# A nanobody against a DUF427 protein, side chain by side chain

The starting design is a nanobody that sits against a DUF427 domain-containing protein mainly through its third binding loop, CDR3. All structures and changes in binding described here come from computation, not experiment.

Target: MTLHDSRKPPGPDHPIAIEPNPKRVQVRFAGRVIADSRQALVLREASYPPVQYVPRGDVDMAALERSRHATTCPYKGEASYFTLNHAGQRAENAVWSYEHPHPAVAAIAGHLAFYPDRVESIEES

Starting nanobody: QLQLVESGGGLVQAGGSMRLSCAASRNIYTYAVGWHRQAPGKQRELVAKIIGDKTTYADSVKGRFTISRDNTKNTVYLQMNSLKVEDTAVYYCAADMYGNELEYWGQGTQVTVSS

Folding the sequences together gives this model.
């Protein structure tokens, strides 16, 4: 048990910016569109590639199984994971969500993100 | 899934040099890739990380170690110069995607620096 707050605020050494994506974001897996949104957020963090965060309501949740896997980011909080399982294809821990994000990134609550190498495609149009 | 395999470890005299390699099973240009080390009785610590063209280093290795990436070979290197006995550790290659946490780890390679 920890009573200690270990979170780190974003700053010049580790910037985080979140902006609406004006484009349509579609995620495909196993021949199906499993996410389709015009309300995605783009999260840009430090030197990492940008991440599309898709509202949960725009995701085909029937294709997702909650995983026991979890990770902790000092800047964003605890990430929960989902495994994609559709049409006999399985991609373990391919989807993550910060269900209780730290205040600096509160906007990504209720959103899901996808590993590009664990889905067929992530397209913006 | 991404697989990482380290190589290049072994025994080296203090003051010497060694290069570690981390071969990835696929293109890794979108990953943060780093070297971590764990000495006996110590916690695993980040040594060097590369994200795109940006590199970062632990203070204890700055000026002596250089991380680099060859995307055509899906390989990340750690060049270690001016080695010290305190650099003795198991060195692990790890990949971190999108700042969530390290998702992929190699098996580790032993580096032993003798005086």

Numbering runs sequentially along each chain, without an antibody scheme, and every mutation is in the binder.

In CDR3, binder Tyr98 rests against a hydrophobic patch formed by target Pro49, Val51, Trp96, Tyr115 and Pro116. The backbone of binder Gly99 hydrogen-bonds to target Lys76, while binder Asn100 bonds to target Thr71, Trp96, Tyr115 and the target's own Tyr98. Binder Glu103 and Tyr104 reach target Arg118. From CDR1 and CDR2, Ala32 and Ile51 lean on target Tyr48.

## 1. What does leucine in place of Ile51 do?

Result: It is predicted to strengthen binding, and this variant becomes the working design. Both isomers touch target Tyr48, but binder Lys54 now gains a salt bridge to target Asp13. Moving the side chain's branch point may let CDR2 settle more comfortably.

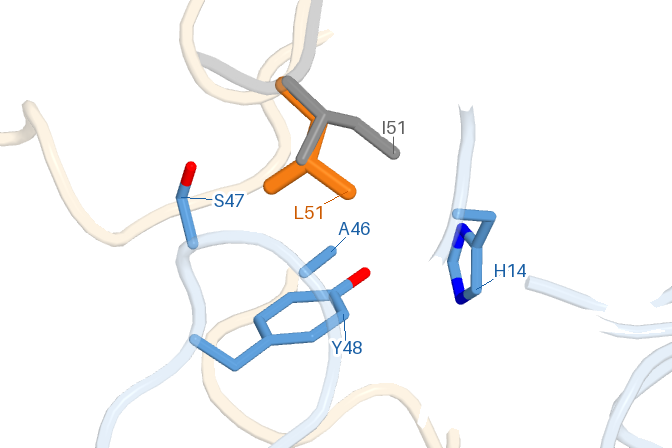
Leucine (orange) in place of Ile51 (gray, old binder overlaid on the new pose), with target Ala46, Ser47 and Tyr48 in blue. Each close-up shows one of several predicted models, with close polar atoms joined by dashes; only those that persist from model to model count as bonds in the text.

## 2. What about serine in place of Tyr98?

Result: Predicted binding is about the same, and the working design stands. Serine keeps target Trp96 and Tyr115, hydrogen-bonding to the latter, but gives up the rest of the patch. Binder Met97 shifts from target Pro49 to Tyr115 and Pro116, perhaps compensating for the missing ring.

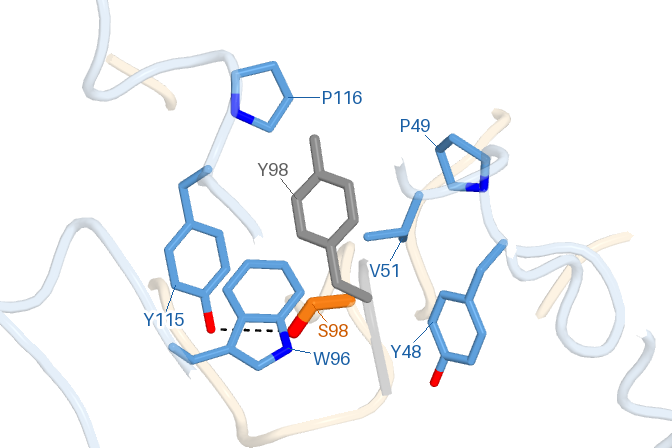
Serine in place of binder Tyr98, near target Pro49, Trp96 and Tyr115.

## 3. How do proline in place of Thr30, leucine in place of Tyr98 and serine in place of Asn100 fare?

Result: Together they are predicted to weaken binding sharply. The original residues touch target Pro49, the wider hydrophobic patch and Thr71. The variant cannot be placed reliably on the target, so its contacts are unknown, and this comparison alone singles out no mutation.

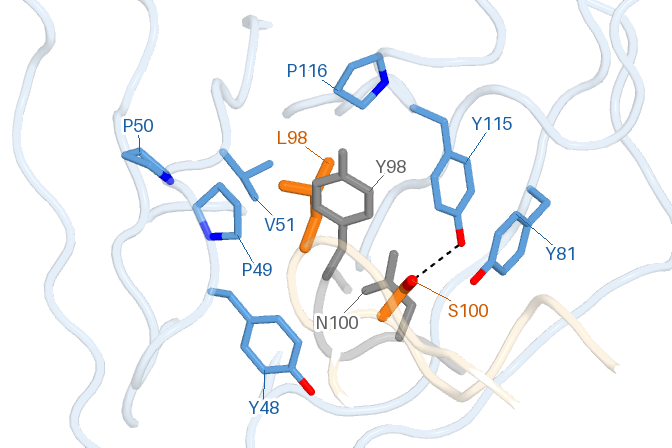
Leucine and serine in place of binder Tyr98 and Asn100, with target Pro49, Tyr81 and Tyr115.

## 4. What happens with threonine in place of Leu51?

Result: Binding is predicted to weaken, so leucine stays. Threonine only grazes target Tyr48, and the salt bridge from binder Lys54 to target Asp13 disappears. A shorter, more polar side chain probably covers the aromatic ring less well.

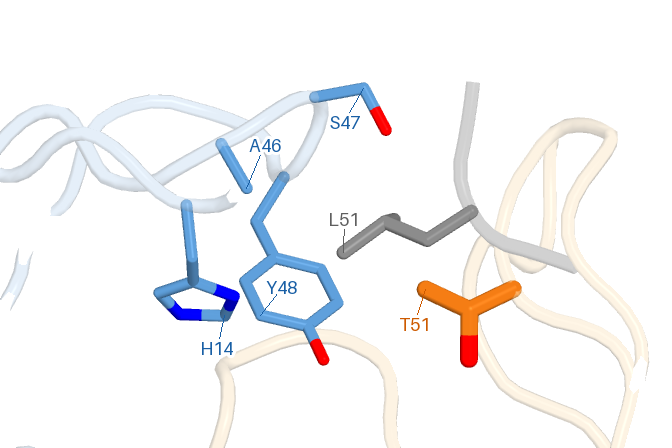
Threonine in place of Leu51, beside target Ser47 and Tyr48.

## 5. What about methionine in place of Tyr29, valine in place of Ala32 and serine in place of Gly99?

Result: The combination is predicted to weaken binding. Position 29 has no lasting target contact either way, and valine meets target Tyr48 as alanine does. Serine trades glycine's backbone bond to target Lys76 for a hydrogen bond to Glu45 and contact with Tyr48, while binder Met97 gains target Pro116. The lost backbone bond may matter, but the three effects cannot be separated.

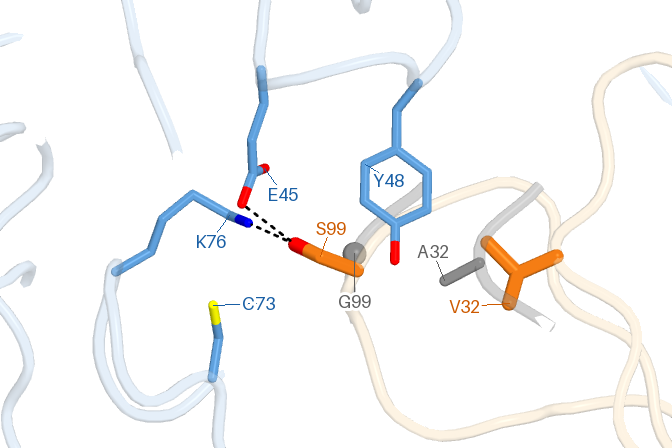
Serine and valine in place of Gly99 and Ala32, with target Glu45, Tyr48 and Lys76.

## 6. What do isoleucine in place of Lys49, isoleucine in place of Asp96 and glutamate in place of Gly99 do?

Result: Predicted binding is much weaker, with no dependable pose. In the working design, Lys49 has no regular target partner, but Asp96 touches and hydrogen-bonds to target Tyr48, and Gly99 bonds to target Lys76. Removing aspartate's polar group or crowding the glycine site could each contribute.

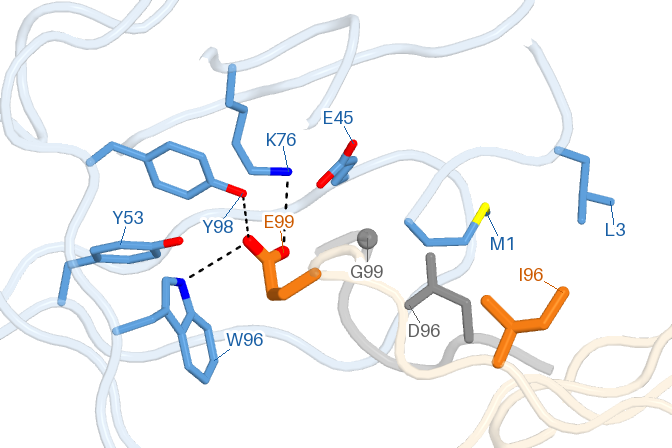
Glutamate and isoleucine in place of Gly99 and Asp96, with target Glu45, Lys76 and Trp96.

## 7. How does leucine in place of Glu101 fare?

Result: This mutation is predicted to weaken binding. Glutamate hydrogen-bonds to target His69 and lies against Thr71. Leucine's side chain cannot make that bond and merely brushes the target from Thr71 to Pro74, apparently gaining little in return.

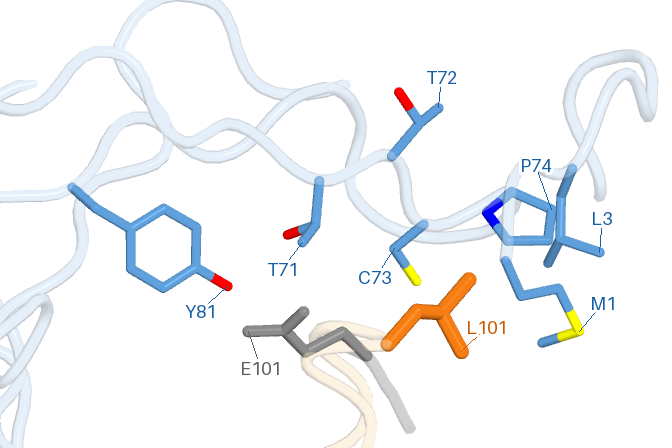
Leucine in place of Glu101, near target Thr71, Thr72, Cys73 and Pro74.

## 8. What does serine in place of Asn100 do alone?

Result: It is predicted to weaken binding greatly, leaving the pose uncertain. Asparagine lies against target Trp96, hydrogen-bonds to target Tyr98 and Tyr115, and makes a backbone bond with Thr71. Serine is probably too short to span this network, which could suffice to explain variant 3.

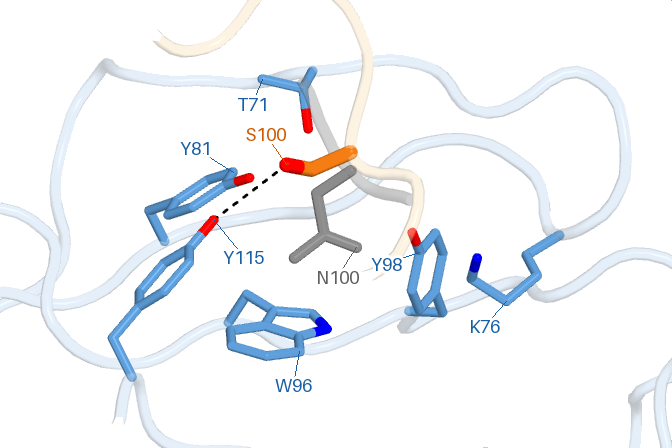
Serine in place of Asn100, among target Thr71, Trp96, Tyr98 and Tyr115.

## 9. What about histidine in place of Asn100?

Result: The prediction is weaker binding. Histidine still touches target Trp96 and bonds to target Tyr98 and Tyr115, adding Tyr81, but loses the backbone bond with Thr71. Binder Gly99 switches its backbone bond from target Lys76 to Tyr48, and binder Tyr98 takes over Lys76. The larger ring seems to fit only by rearranging the loop.

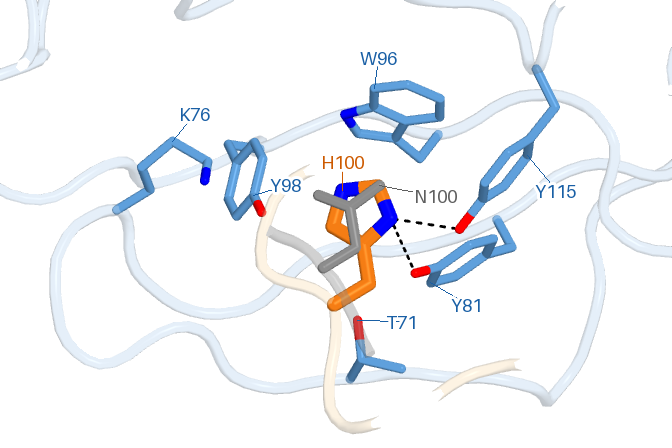
Histidine in place of Asn100, with target Thr71, Tyr81, Trp96 and Tyr115.

## 10. And tyrosine in place of Asn100?

Result: Computed binding falls steeply, and no trustworthy pose emerges. Tyrosine can hydrogen-bond, but its ring is probably too bulky for asparagine's site beside target Trp96.

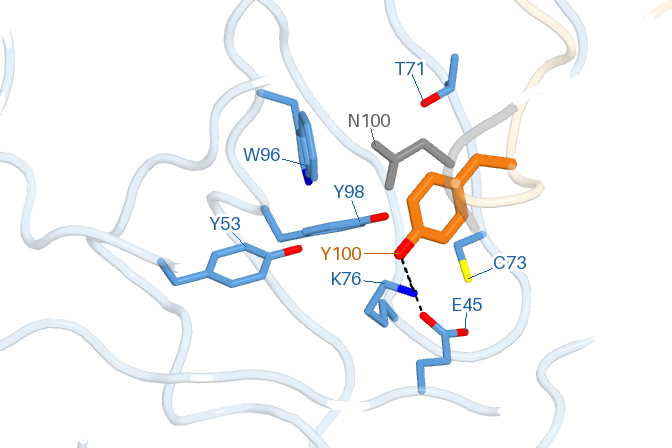
Tyrosine in place of Asn100, with target Thr71, Lys76 and Trp96.

## 11. What happens with leucine in place of Thr30?

Result: The swap is predicted to weaken binding. Threonine in CDR1 sits against target Pro49, whereas leucine hardly reaches it, and binder Met97 loses its contact with that proline too. Fit appears to matter more here than added hydrophobic bulk.

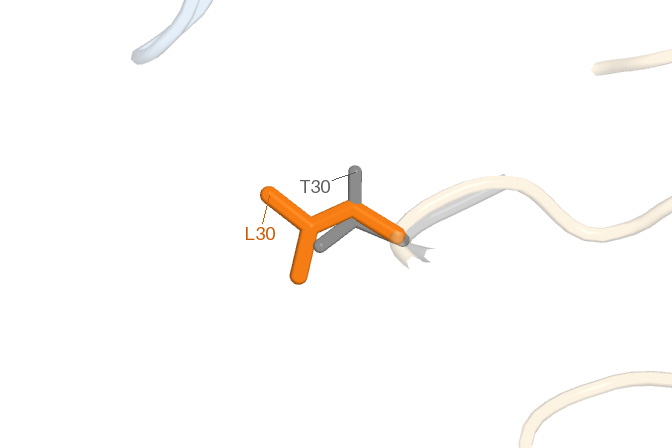
Leucine in place of Thr30, with the old binder overlaid on the new pose and no target residue near enough to draw.

## 12. What does glutamine in place of Met97 do?

Result: It is predicted to strengthen binding greatly and joins the working design. Both side chains touch target Pro49, and binder Gly52 gains a backbone hydrogen bond to target Ser47. Glutamine offers similar length with a polar tip, though the contacts do not fully explain so large a gain.

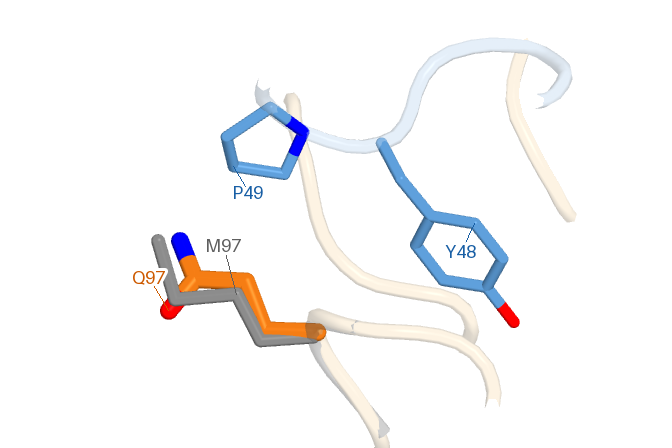
Glutamine in place of Met97, beside target Tyr48 and Pro49.

## 13. How do lysine in place of Tyr29, leucine in place of Tyr98 and glycine in place of Glu101 fare?

Result: Binding is predicted to strengthen, and all three are carried forward. Leucine covers target Pro49, Trp96 and Tyr115, gaining Val51 and releasing Pro116. Lysine loses tyrosine's faint touch on target Ser47, while glycine gives up target His69 and Thr71 and just skims Thr72.

Elsewhere, binder Arg26 gains a salt bridge to target Asp117, Gln97 meets target Tyr115, and Tyr104 bonds to target Arg118. Binder Leu51 loses target Ala46, Lys54 loses its salt bridge, and Asp96 no longer presses against target Tyr48. No single mutation can take the credit from this comparison.

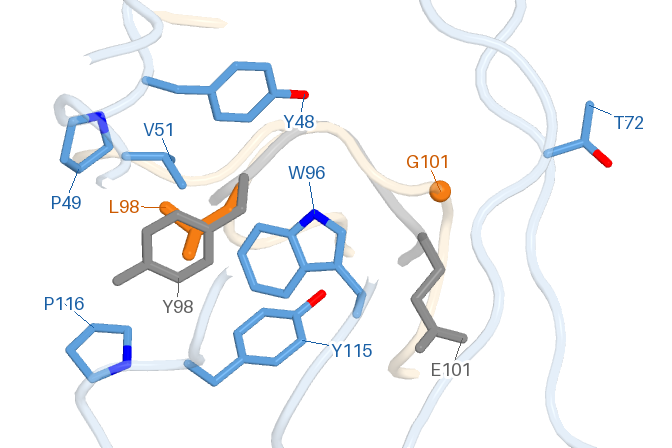
Leucine and glycine in place of binder Tyr98 and Glu101, with target Val51, Thr72, Trp96 and Tyr115.

## 14. What about tryptophan in place of Leu98?

Result: Tryptophan is predicted to weaken binding. It keeps target Pro49 and Tyr115 and adds Pro116, but loses Val51 and Trp96. Binder Gln97 also moves from target Tyr115 to Pro49. The double ring may be too broad to settle where leucine does.

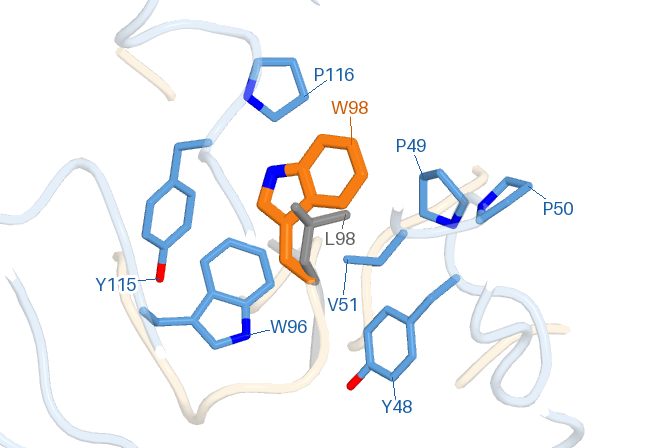
Tryptophan in place of Leu98, near target Pro49, Val51, Trp96 and Pro116.

## 15. And tyrosine in place of Leu98?

Result: Predicted binding weakens, which shows that leucine itself helps in this working design. Tyrosine touches all of leucine's partners plus target Pro116, yet binder Gln97 loses target Tyr115. Leucine may leave its neighbor more room.

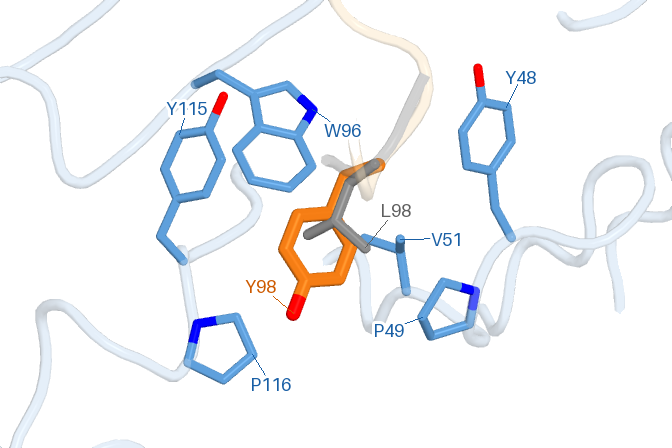
Tyrosine in place of Leu98, with target Val51, Trp96, Tyr115 and Pro116.

## 16. What do phenylalanine in place of Ile28, tyrosine in place of Leu98 and proline in place of Leu102 do?

Result: This set is predicted to weaken binding. Positions 28 and 102 make no persistent target contact before or after. Tyrosine again adds target Pro116 while binder Gln97 loses target Tyr115, and a restored salt bridge from binder Lys54 to target Asp13 is not enough to compensate. The pattern echoes variant 15, though the other mutations may contribute.

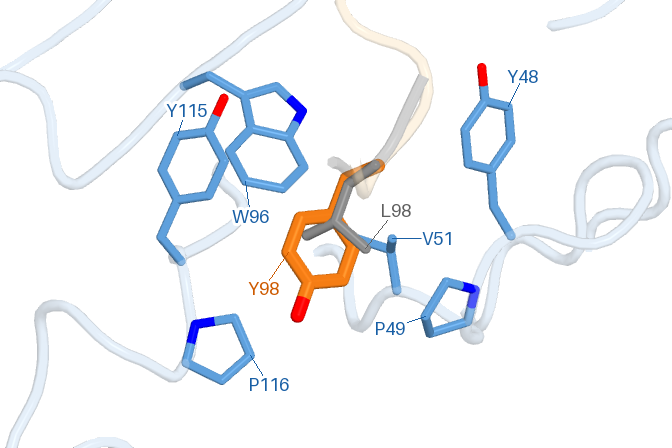
Tyrosine in place of Leu98 in this combination, near target Pro49, Tyr115 and Pro116.

## 17. How does phenylalanine in place of Asn100 fare?

Result: A large loss of binding is predicted, and the nanobody has no reliable placement. Phenylalanine's side chain cannot reproduce asparagine's hydrogen bonds to target Tyr98 and Tyr115, and it probably crowds the site.

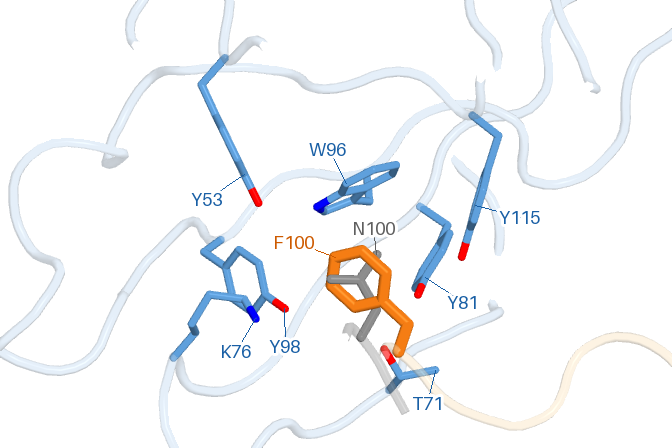
Phenylalanine in place of Asn100, among target Thr71, Trp96, Tyr98 and Tyr115.

## 18. What happens with tyrosine in place of Gln97?

Result: It is predicted to weaken binding severely. Tyrosine retains glutamine's contact with target Tyr115 and adds Pro116, while binder Asp96 again rests against target Tyr48. These contacts do not explain the loss.

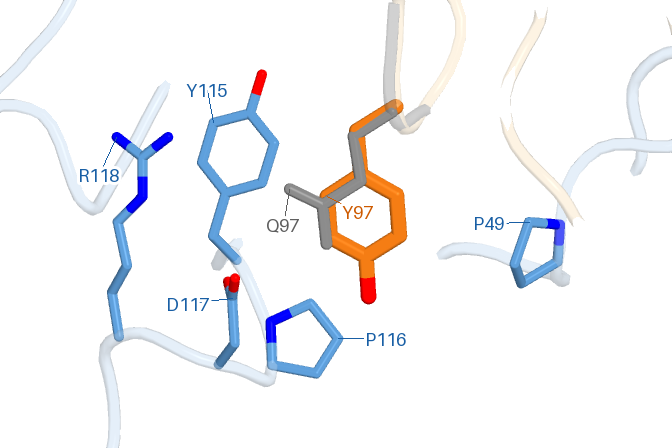
Tyrosine in place of Gln97, near target Pro49, Tyr115 and Pro116.

## What this target wants from a binder

The best design is variant 13, predicted to bind far more strongly than the start, with a confidently modelled interface. It carries Lys29, Leu51, Gln97, Leu98 and Gly101.

Final nanobody: QLQLVESGGGLVQAGGSMRLSCAASRNIKTYAVGWHRQAPGKQRELVAKILGDKTTYADSVKGRFTISRDNTKNTVYLQMNSLKVEDTAVYYCAADQLGNGLEYWGQGTQVTVSS

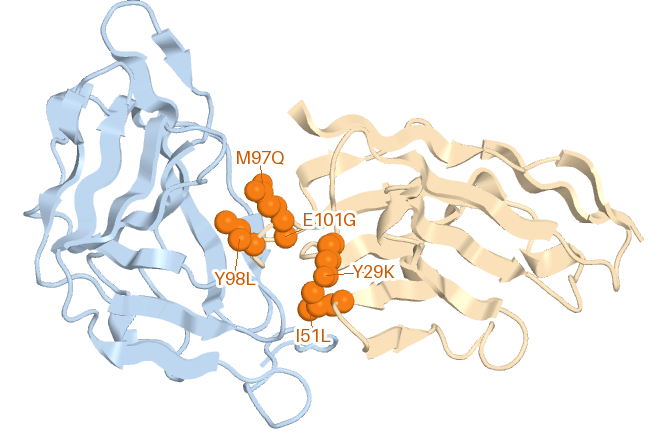
The whole final complex, with the target pale blue, the binder pale orange and side chains that differ from the start as orange spheres.

The predictions favor a CDR3 that combines compact hydrophobic contact with well-placed hydrogen bonds. Binder Asn100, among the target's aromatic residues, outperforms every replacement tried. Glutamine is strongly preferred to methionine or tyrosine at position 97, and leucine at 98 suits the patch around target Val51 and Trp96 better than tyrosine or tryptophan. Binder Asp96 and Gly99, bonded to target Tyr48 and Lys76, look worth keeping, although they are changed only in combinations.

Around that core, the predictions favor binder Leu51 against target Tyr48 and Thr30 against target Pro49, with Arg26 and Tyr104 making polar links to target Asp117 and Arg118. They argue against shrinking or enlarging Asn100, shortening Leu51, or adding aromatic bulk at 97 and 98, even when a larger side chain touches more of the target.